A tryptophan on a short strand lay at the heart of the binding site on the target, a DUF3768 domain-containing protein from Caulobacter. Beside that strand ran a helical surface rich in alanine, glycine and aliphatic side chains. All structures and binding effects described here were estimated by computation and would have to be confirmed by experiment.

Target sequence: MTNKSLFASDGERTVETARLNDLARTAPKTVNATWLATSGVAALIAEAADGADRGVELIARLAGFTDFDEGNDPYGERDFGAFDLWGEQLFWKIDYYHPDRDEHSPVKWSTELTRRVLTIMLASEY

Starting minibinder, 66 residues: MLTPEEFVAATWRKQDEKIERGEIDPDAPPLSPNPEVIREVMEEHGGHLEFEDPLDFLEVFAALAR

Folding the sequences together gives this model.
């Protein structure tokens, strides 16, 4: 256990959770995060003659996402967002699991106790 | 869950089978599998592509091109 996971206040836990969630978008391996892309997102990428360019575009939009406010991020955890791309509305969200079990982890501020799963999907798939 | 390499192979296998059956135009084969084939393969194998590294995400789509 890190000192952060054992002794953090609620406010410190929220700040750390949000920091790790930003890294889940920008540097997922550093925070024990995995990306999932839905079949709808994969199909949208493949519609382009150069699907790799759409892939780059998606990664850049996720890494650069900052559109958080009280309405869409009331607890300040930065774990959900929406943006328009390729004529579609896309959502992304982060879920938290125990590293060794398919169970929700409540310890969102700890990469040792929590694996993050970032799912990228169409709004229609939500 | 398929690895990226298994996903690419499974996708082209299904695309080529559809071409052989006449379900996809055999006279103008695409450089990449049809989006519908990609969706079908994904739905058969859990409905998601999984990546620990965004670069692997890009490599899948680059590898789908023939």
């Amino acid at each position: 256990m890190t000192n952060k996971s054992l002794f953090a206040s609620d406010g410190e836990r929220t700040v750390e959770t949000a920091r790790l969630n930003d890294l889940a978008r920008t540097a997922p391996k550093t925070v024990n995060a995995t990306w999932l892309a839905t079949s709808g997102v994969a199909a949208l990428i493949a519609e382009a003659a150069d699907g790799a360019d759409r892939g780059v575009e998606l990664i850049a939009r996720l890494a650069g996402f900052t559109d958080f406010d009280e309405g869409n991020d009331p607890y300040g955890e930065r774990d959900f967002g929406a943006f328009d791309l390729w004529g579609e509305q896309l959502f992304w969200k982060i879920d938290y699991y125990h590293p060794d079990r398919d169970e929700h982890s409540p310890v969102k501020w700890s990469t040792e106790l929590t694996r993050r799963v970032l799912t990228i999907m169409l709004a229609s798939e939500y | 869950m398929l690895t990226p390499e298994e996903f690419v192979a499974a996708t082209w296998r299904k695309q080529d089978e559809k071409i052989e059956r006449g379900e996809i135009d055999p006279d103008a084969p695409p450089l990449s599998p049809n989006p519908e084939v990609i969706r079908e393969v994904m739905e058969e194998h859990g409905g998601h592509l999984e990546f620990e590294d965004p670069l692997d995400f890009l490599e899948v789509f680059a590898a789908l091109a023939r």

In the starting model, the binder's strand paired with the target's. Binder G47, L49 and F51 made backbone hydrogen bonds to target S39, A37 and the tryptophan, W35, respectively. The binder's second helix lay along target S39 to E47, and its third helix covered the nonpolar patch around target W35, I45 and I59. This design was the first baseline, and each mutant was built on and compared with the baseline of the moment.

H48D was expected to be a much weaker binder. The histidine, on the binder's strand, had rested against target L36, whereas the aspartate only grazed L36 through S39. Binder P35 also lost its contact with target A46. A short, charged side chain probably made a poorer cover for the leucine than the ring had.

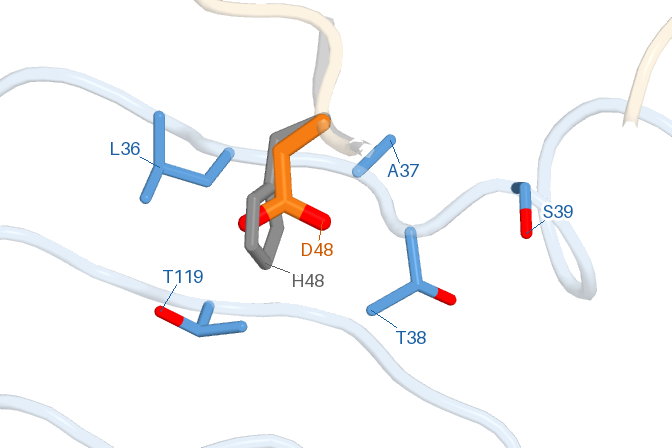
H48D, with the old side chain in gray, the new one in orange, and target L36, A37, T38 and S39 in blue. Dashes in these pictures mark polar contacts in a single prediction; the text counts only contacts that most of the models share.

F51Y with D53L also gave a much weaker expected binder. Binder F51 had paired with target W35, and D53, in the following loop, had leaned on target K29. The mutant could not be placed reliably on the target, so there were no new contacts to show whether the added hydroxyl or the lost charge mattered more.

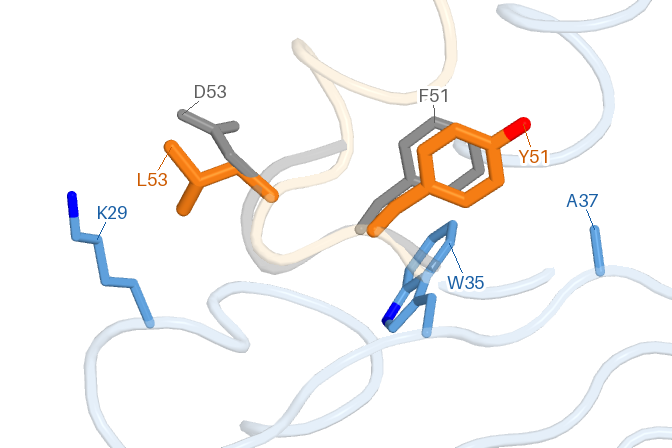
F51Y and D53L beside target K29, W35 and A37.

With P35W and P54W, the prediction was for a far weaker binder. Binder P35, in the second helix, had met target A43, A46 and E47, while P54, in the third, had nestled against target P28, W35 and I59. No dependable complex emerged, perhaps because tryptophan was too bulky for one or both proline sites.

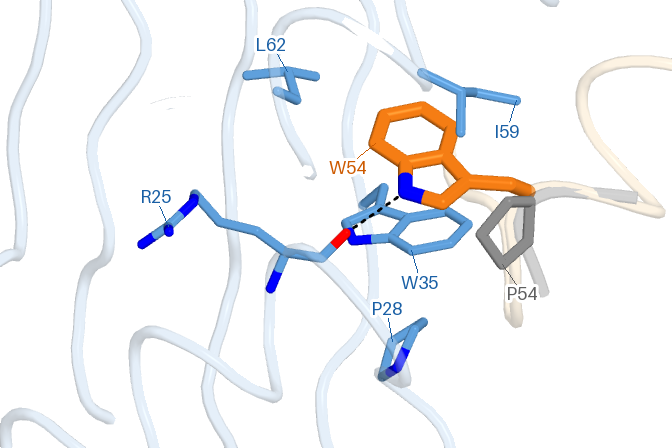
P54W among target R25, P28, W35, I59 and L62.

The triple mutant I38Q, E50R and P54I was expected to bind much more weakly. In the baseline, binder I38 touched target A42, E50 lay across target T34 and L36, and P54 sat by target W35. The mutant's position was uncertain, and no single mutation could be blamed.

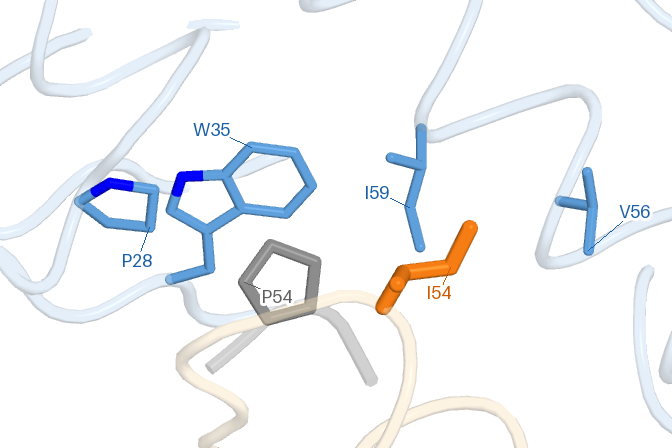
P54I with target P28, W35, V56 and I59.

P35I together with P54K made for a far weaker predicted binder. Both prolines again gave up their mostly nonpolar contacts, and no clear binding arrangement was found. A lysine charge beside target W35 and I59 could have been costly, as could losing the rigid ring at the start of the third helix.

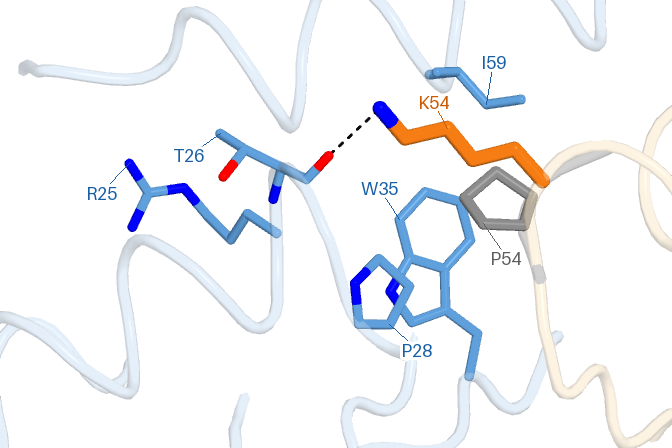
P54K near target R25, T26, P28, W35 and I59.

A much weaker binder was expected from R39W and F61R. Binder R39, in the second helix, had contacted target S39, and F61, in the third, had covered target A42, I45 and G51. The mutant had no trustworthy placement. Putting a charge on that nonpolar patch was a plausible cause, though it was not tested alone.

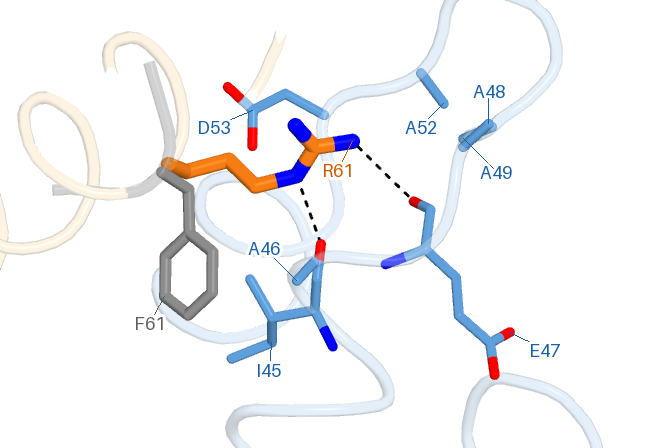
F61R with target I45, A46, A49, A52 and D53.

A65R was expected to be a stronger binder and became the baseline. The alanine, in the binder's C-terminal loop, had made no lasting contact, while the arginine just reached target A49 and D50. The touch was light, but attraction between the long, positive side chain and the aspartate may have explained the gain.

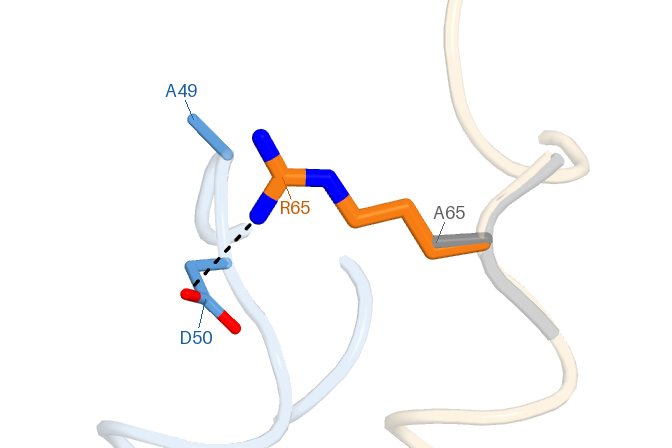
A65R beside target A49 and D50.

Adding S32R, I38V and E43D produced a far weaker expected binder. Binder S32, in a loop, had made no consistent contact, I38 had rested on target A42, and E43 had hydrogen-bonded to target S39. Without a reliable model of the new complex, the cause stayed open.

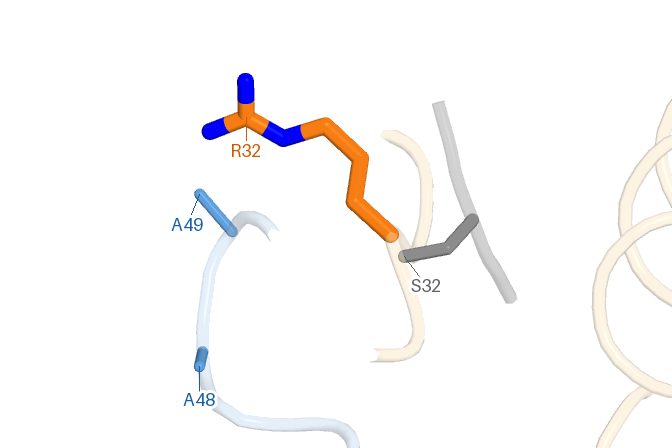
S32R near target A48 and A49, with the mutant laid onto the earlier design's pose.

The mutant carrying P35E, L49E and E50I was predicted to be a much weaker binder. Binder E35 kept only target A43 of the proline's partners. On the strand, E49 lost the backbone bond to target A37 and merely brushed L36, while I50 no longer held target T34 or L36. The binder shifted, and its E43 and G47 both lost their hydrogen bonds to target S39. Disrupted strand pairing seemed the likeliest explanation.

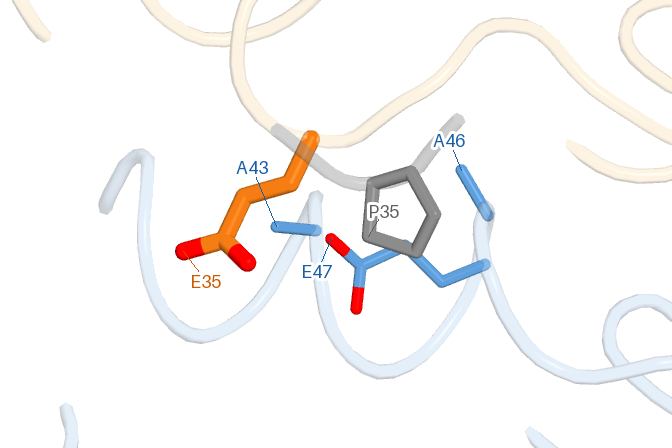
P35E with target A43, A46 and E47.

Q15N, M42V and E43D together gave a stronger expected binder, and all three joined R65 in the baseline. Binder position 15, in the first helix, had no steady contact before or after. V42 still touched target S39 but gave up the methionine's contact with A42, and the shorter D43 kept the hydrogen bond to S39. Elsewhere, binder I38 gained target A46, and binder D53 formed a salt bridge with target K29. Shorter side chains may have let the second helix settle better, but the credit belonged to the set.

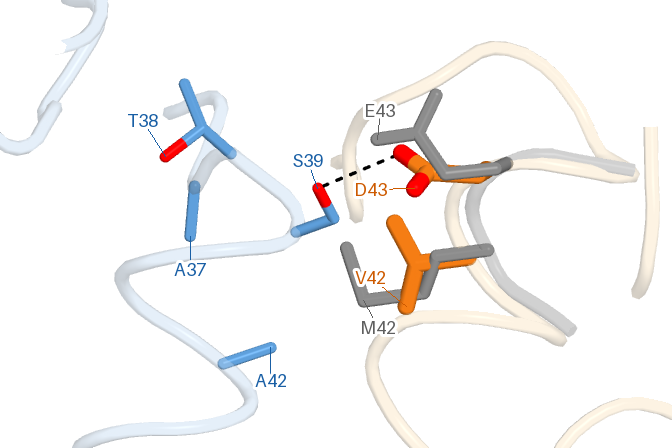
M42V and E43D beside target A37, T38, S39 and A42.

For R39M, F61W and R65Y, the expectation was a much weaker binder. Binder M39 added target A42 to the arginine's contacts, while W61 kept target I45 and traded A42 and G51 for A46. By now the baseline's R65 formed a salt bridge with target D50, which the neutral tyrosine replaced with simple contact against D50 and G51. Binder P35 also lost target A43, I38 lost A42, and D43 lost its bond to S39. Both the missing charge pair and the loosened helix could have contributed.

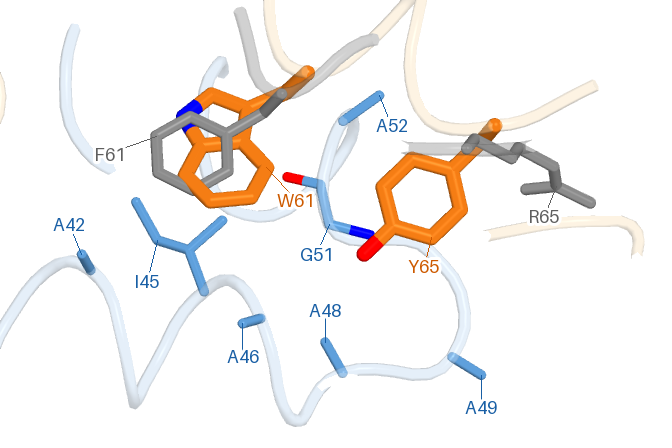
F61W and R65Y with target A42, I45, A46, A49 and G51.

F57L with A62R, both in the third helix, was expected to be a stronger binder, and the pair was carried into the baseline. Binder L57 kept target I45 and G55 but no longer reached target L58 or I59. R62, like the alanine, only skimmed target A52. New contacts appeared between binder L49 and target A42, binder L58 and target A52, and binder F61 and target A46. The smaller leucine possibly let its neighbours sit closer, although neither mutation was tried alone.

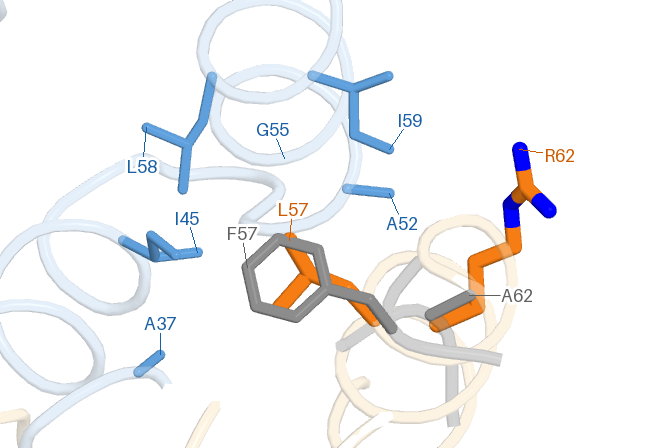
F57L and A62R among target I45, A52, G55, L58 and I59.

R39K, E52D and F61N yielded a weaker predicted binder. Binder K39 added target G40 to the existing contacts, and D52, in the loop after the strand, turned a glancing contact into a hydrogen bond with target T34. N61 kept target I45 and hydrogen-bonded to target D53, but gave up A42, A46 and G51. Binder P35 lost target A43 and A46, and I38 moved from A46 to A43. The new polar bonds apparently did not repay the lost nonpolar contact.

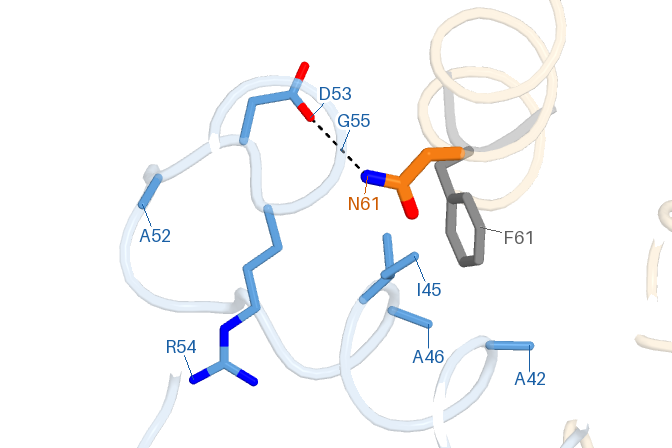
F61N with target A42, I45, A46 and D53.

L55E was expected to bind about as well as the baseline and was not kept. The leucine, in the third helix, had only brushed target I59, and the glutamate made no persistent contact. Binder S32 gained a hydrogen bond to the backbone of target A49, while binder L57 lost target G55. Position 55 was probably exposed enough to tolerate a charge.

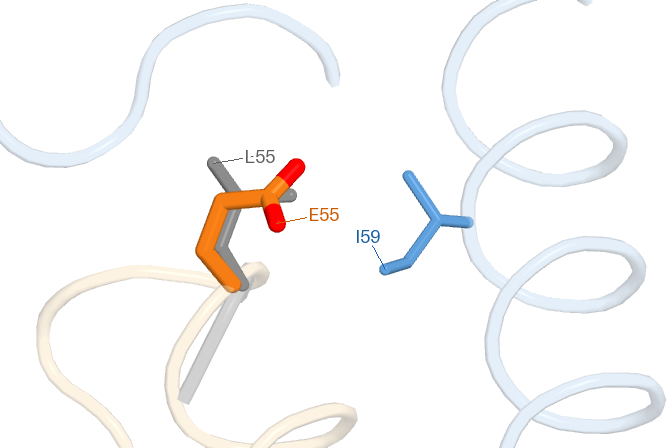
L55E near target I59.

Combining P29K, R39G and F51L led to a far weaker expected binder. Binder P29, in a loop, had no regular target partner, R39 had lain against target S39 and A43, and F51 had both paired with and pressed against target W35. The mutant could not be positioned with confidence. Glycine may have destabilized the second helix, or leucine may have covered the tryptophan poorly.

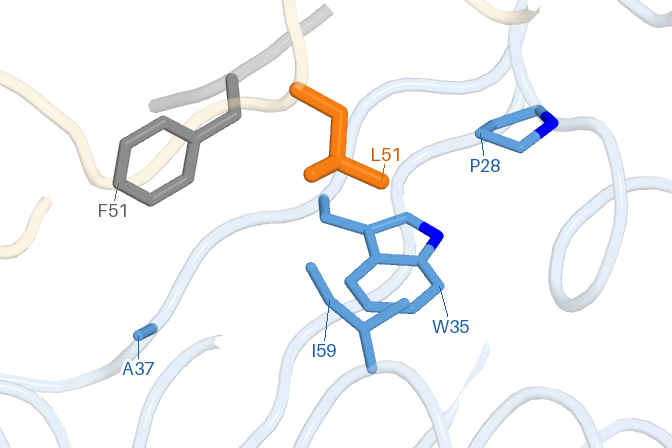
F51L with target P28, W35, A37 and I59.

A weaker binder was predicted for H48D, E52D and R65A. This time binder D48 stayed against target L36, and D52 again hydrogen-bonded to target T34. Returning position 65 to alanine removed the salt bridge with target D50. The decline agreed with the earlier single mutants at positions 48 and 65, though their shares could not be separated here.

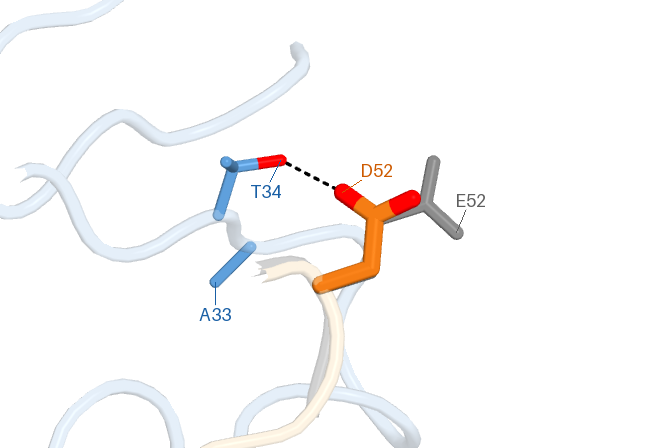
E52D beside target A33 and T34.

P54M alone was expected to be a much weaker binder. The proline had fitted against target P28, W35 and I59, and with methionine no reliable complex was found. The same had happened in the mutants containing tryptophan, isoleucine or lysine here, but this one isolated the position. Nonpolar character was seemingly not enough, which suggested a need for proline's compact shape or its restraint on the backbone.

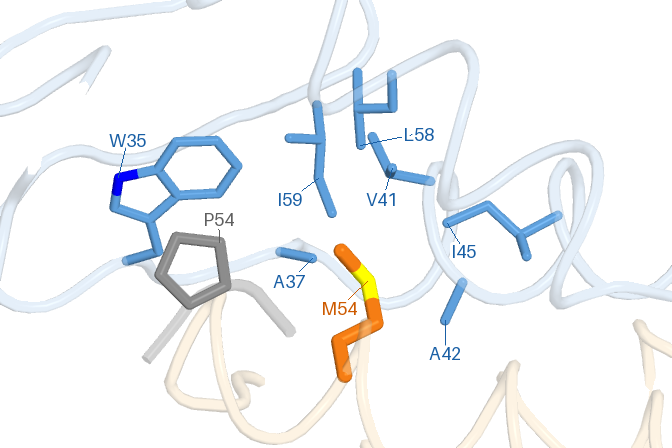
P54M with target W35, A37, I45, L58 and I59, the mutant being laid onto the earlier design's pose.

S32D, E50Y and L55F gave a far weaker expected binder. Binder D32 grazed target A48 through G51, where serine had grazed only A49. Y50 kept target T34 and L36, F55 settled on target I59, and binder H48 gained target A37 and T38. These contacts did not explain the loss, and repulsion between binder D32 and target D50 was only a guess.

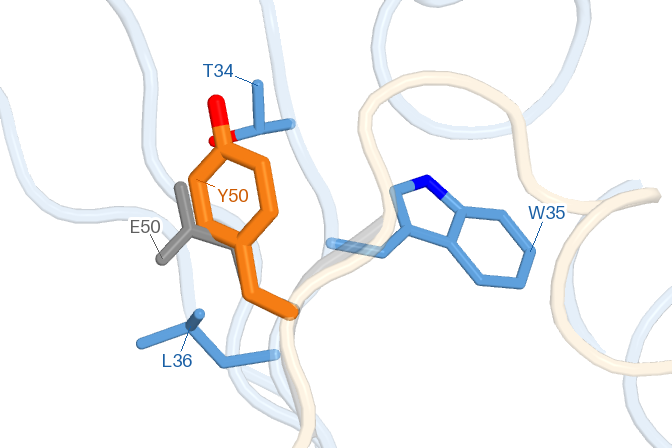
E50Y beside target T34, W35 and L36.

The best design overall carried Q15N, M42V, E43D, F57L, A62R and A65R. It was expected to be a far stronger binder than the start, and its interface was modelled with confidence.

Final sequence: MLTPEEFVAATWRKNDEKIERGEIDPDAPPLSPNPEVIREVVDEHGGHLEFEDPLDLLEVFRALRR

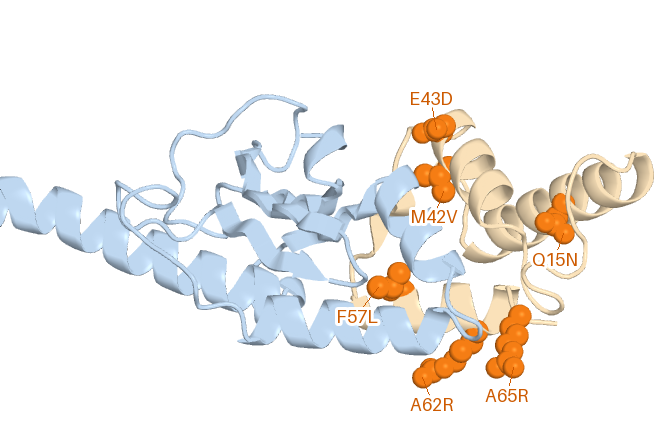
The whole final complex, with the target in pale blue, the binder in pale orange, and side chains that differ from the start as orange spheres.

The predictions favored a binder that paired with the target's strand through G47, L49 and F51, with histidine at 48 over target L36 and phenylalanine at 51 against target W35. In the third helix they favored proline at 54 beside that tryptophan, leucines at 57 and 58, and phenylalanine at 61 over the patch around target I45. In the second helix, the preferred design set nonpolar P35 and I38 on the target's alanines and gathered R39, a compact V42 and a hydrogen-bonding D43 around target S39. At the edges it matched charges, with binder D53 facing target K29 and binder R65 facing target D50.

The clearest things to avoid were replacing binder P54 and putting aspartate at 48. Mutants that changed P35, R39, L49, F51 or F61 were also predicted to bind more weakly, though always alongside other mutations. Extra hydrogen bonds or larger aromatic rings were no guarantee of a gain, and the predictions favored keeping the strand pairing and the close nonpolar fit intact.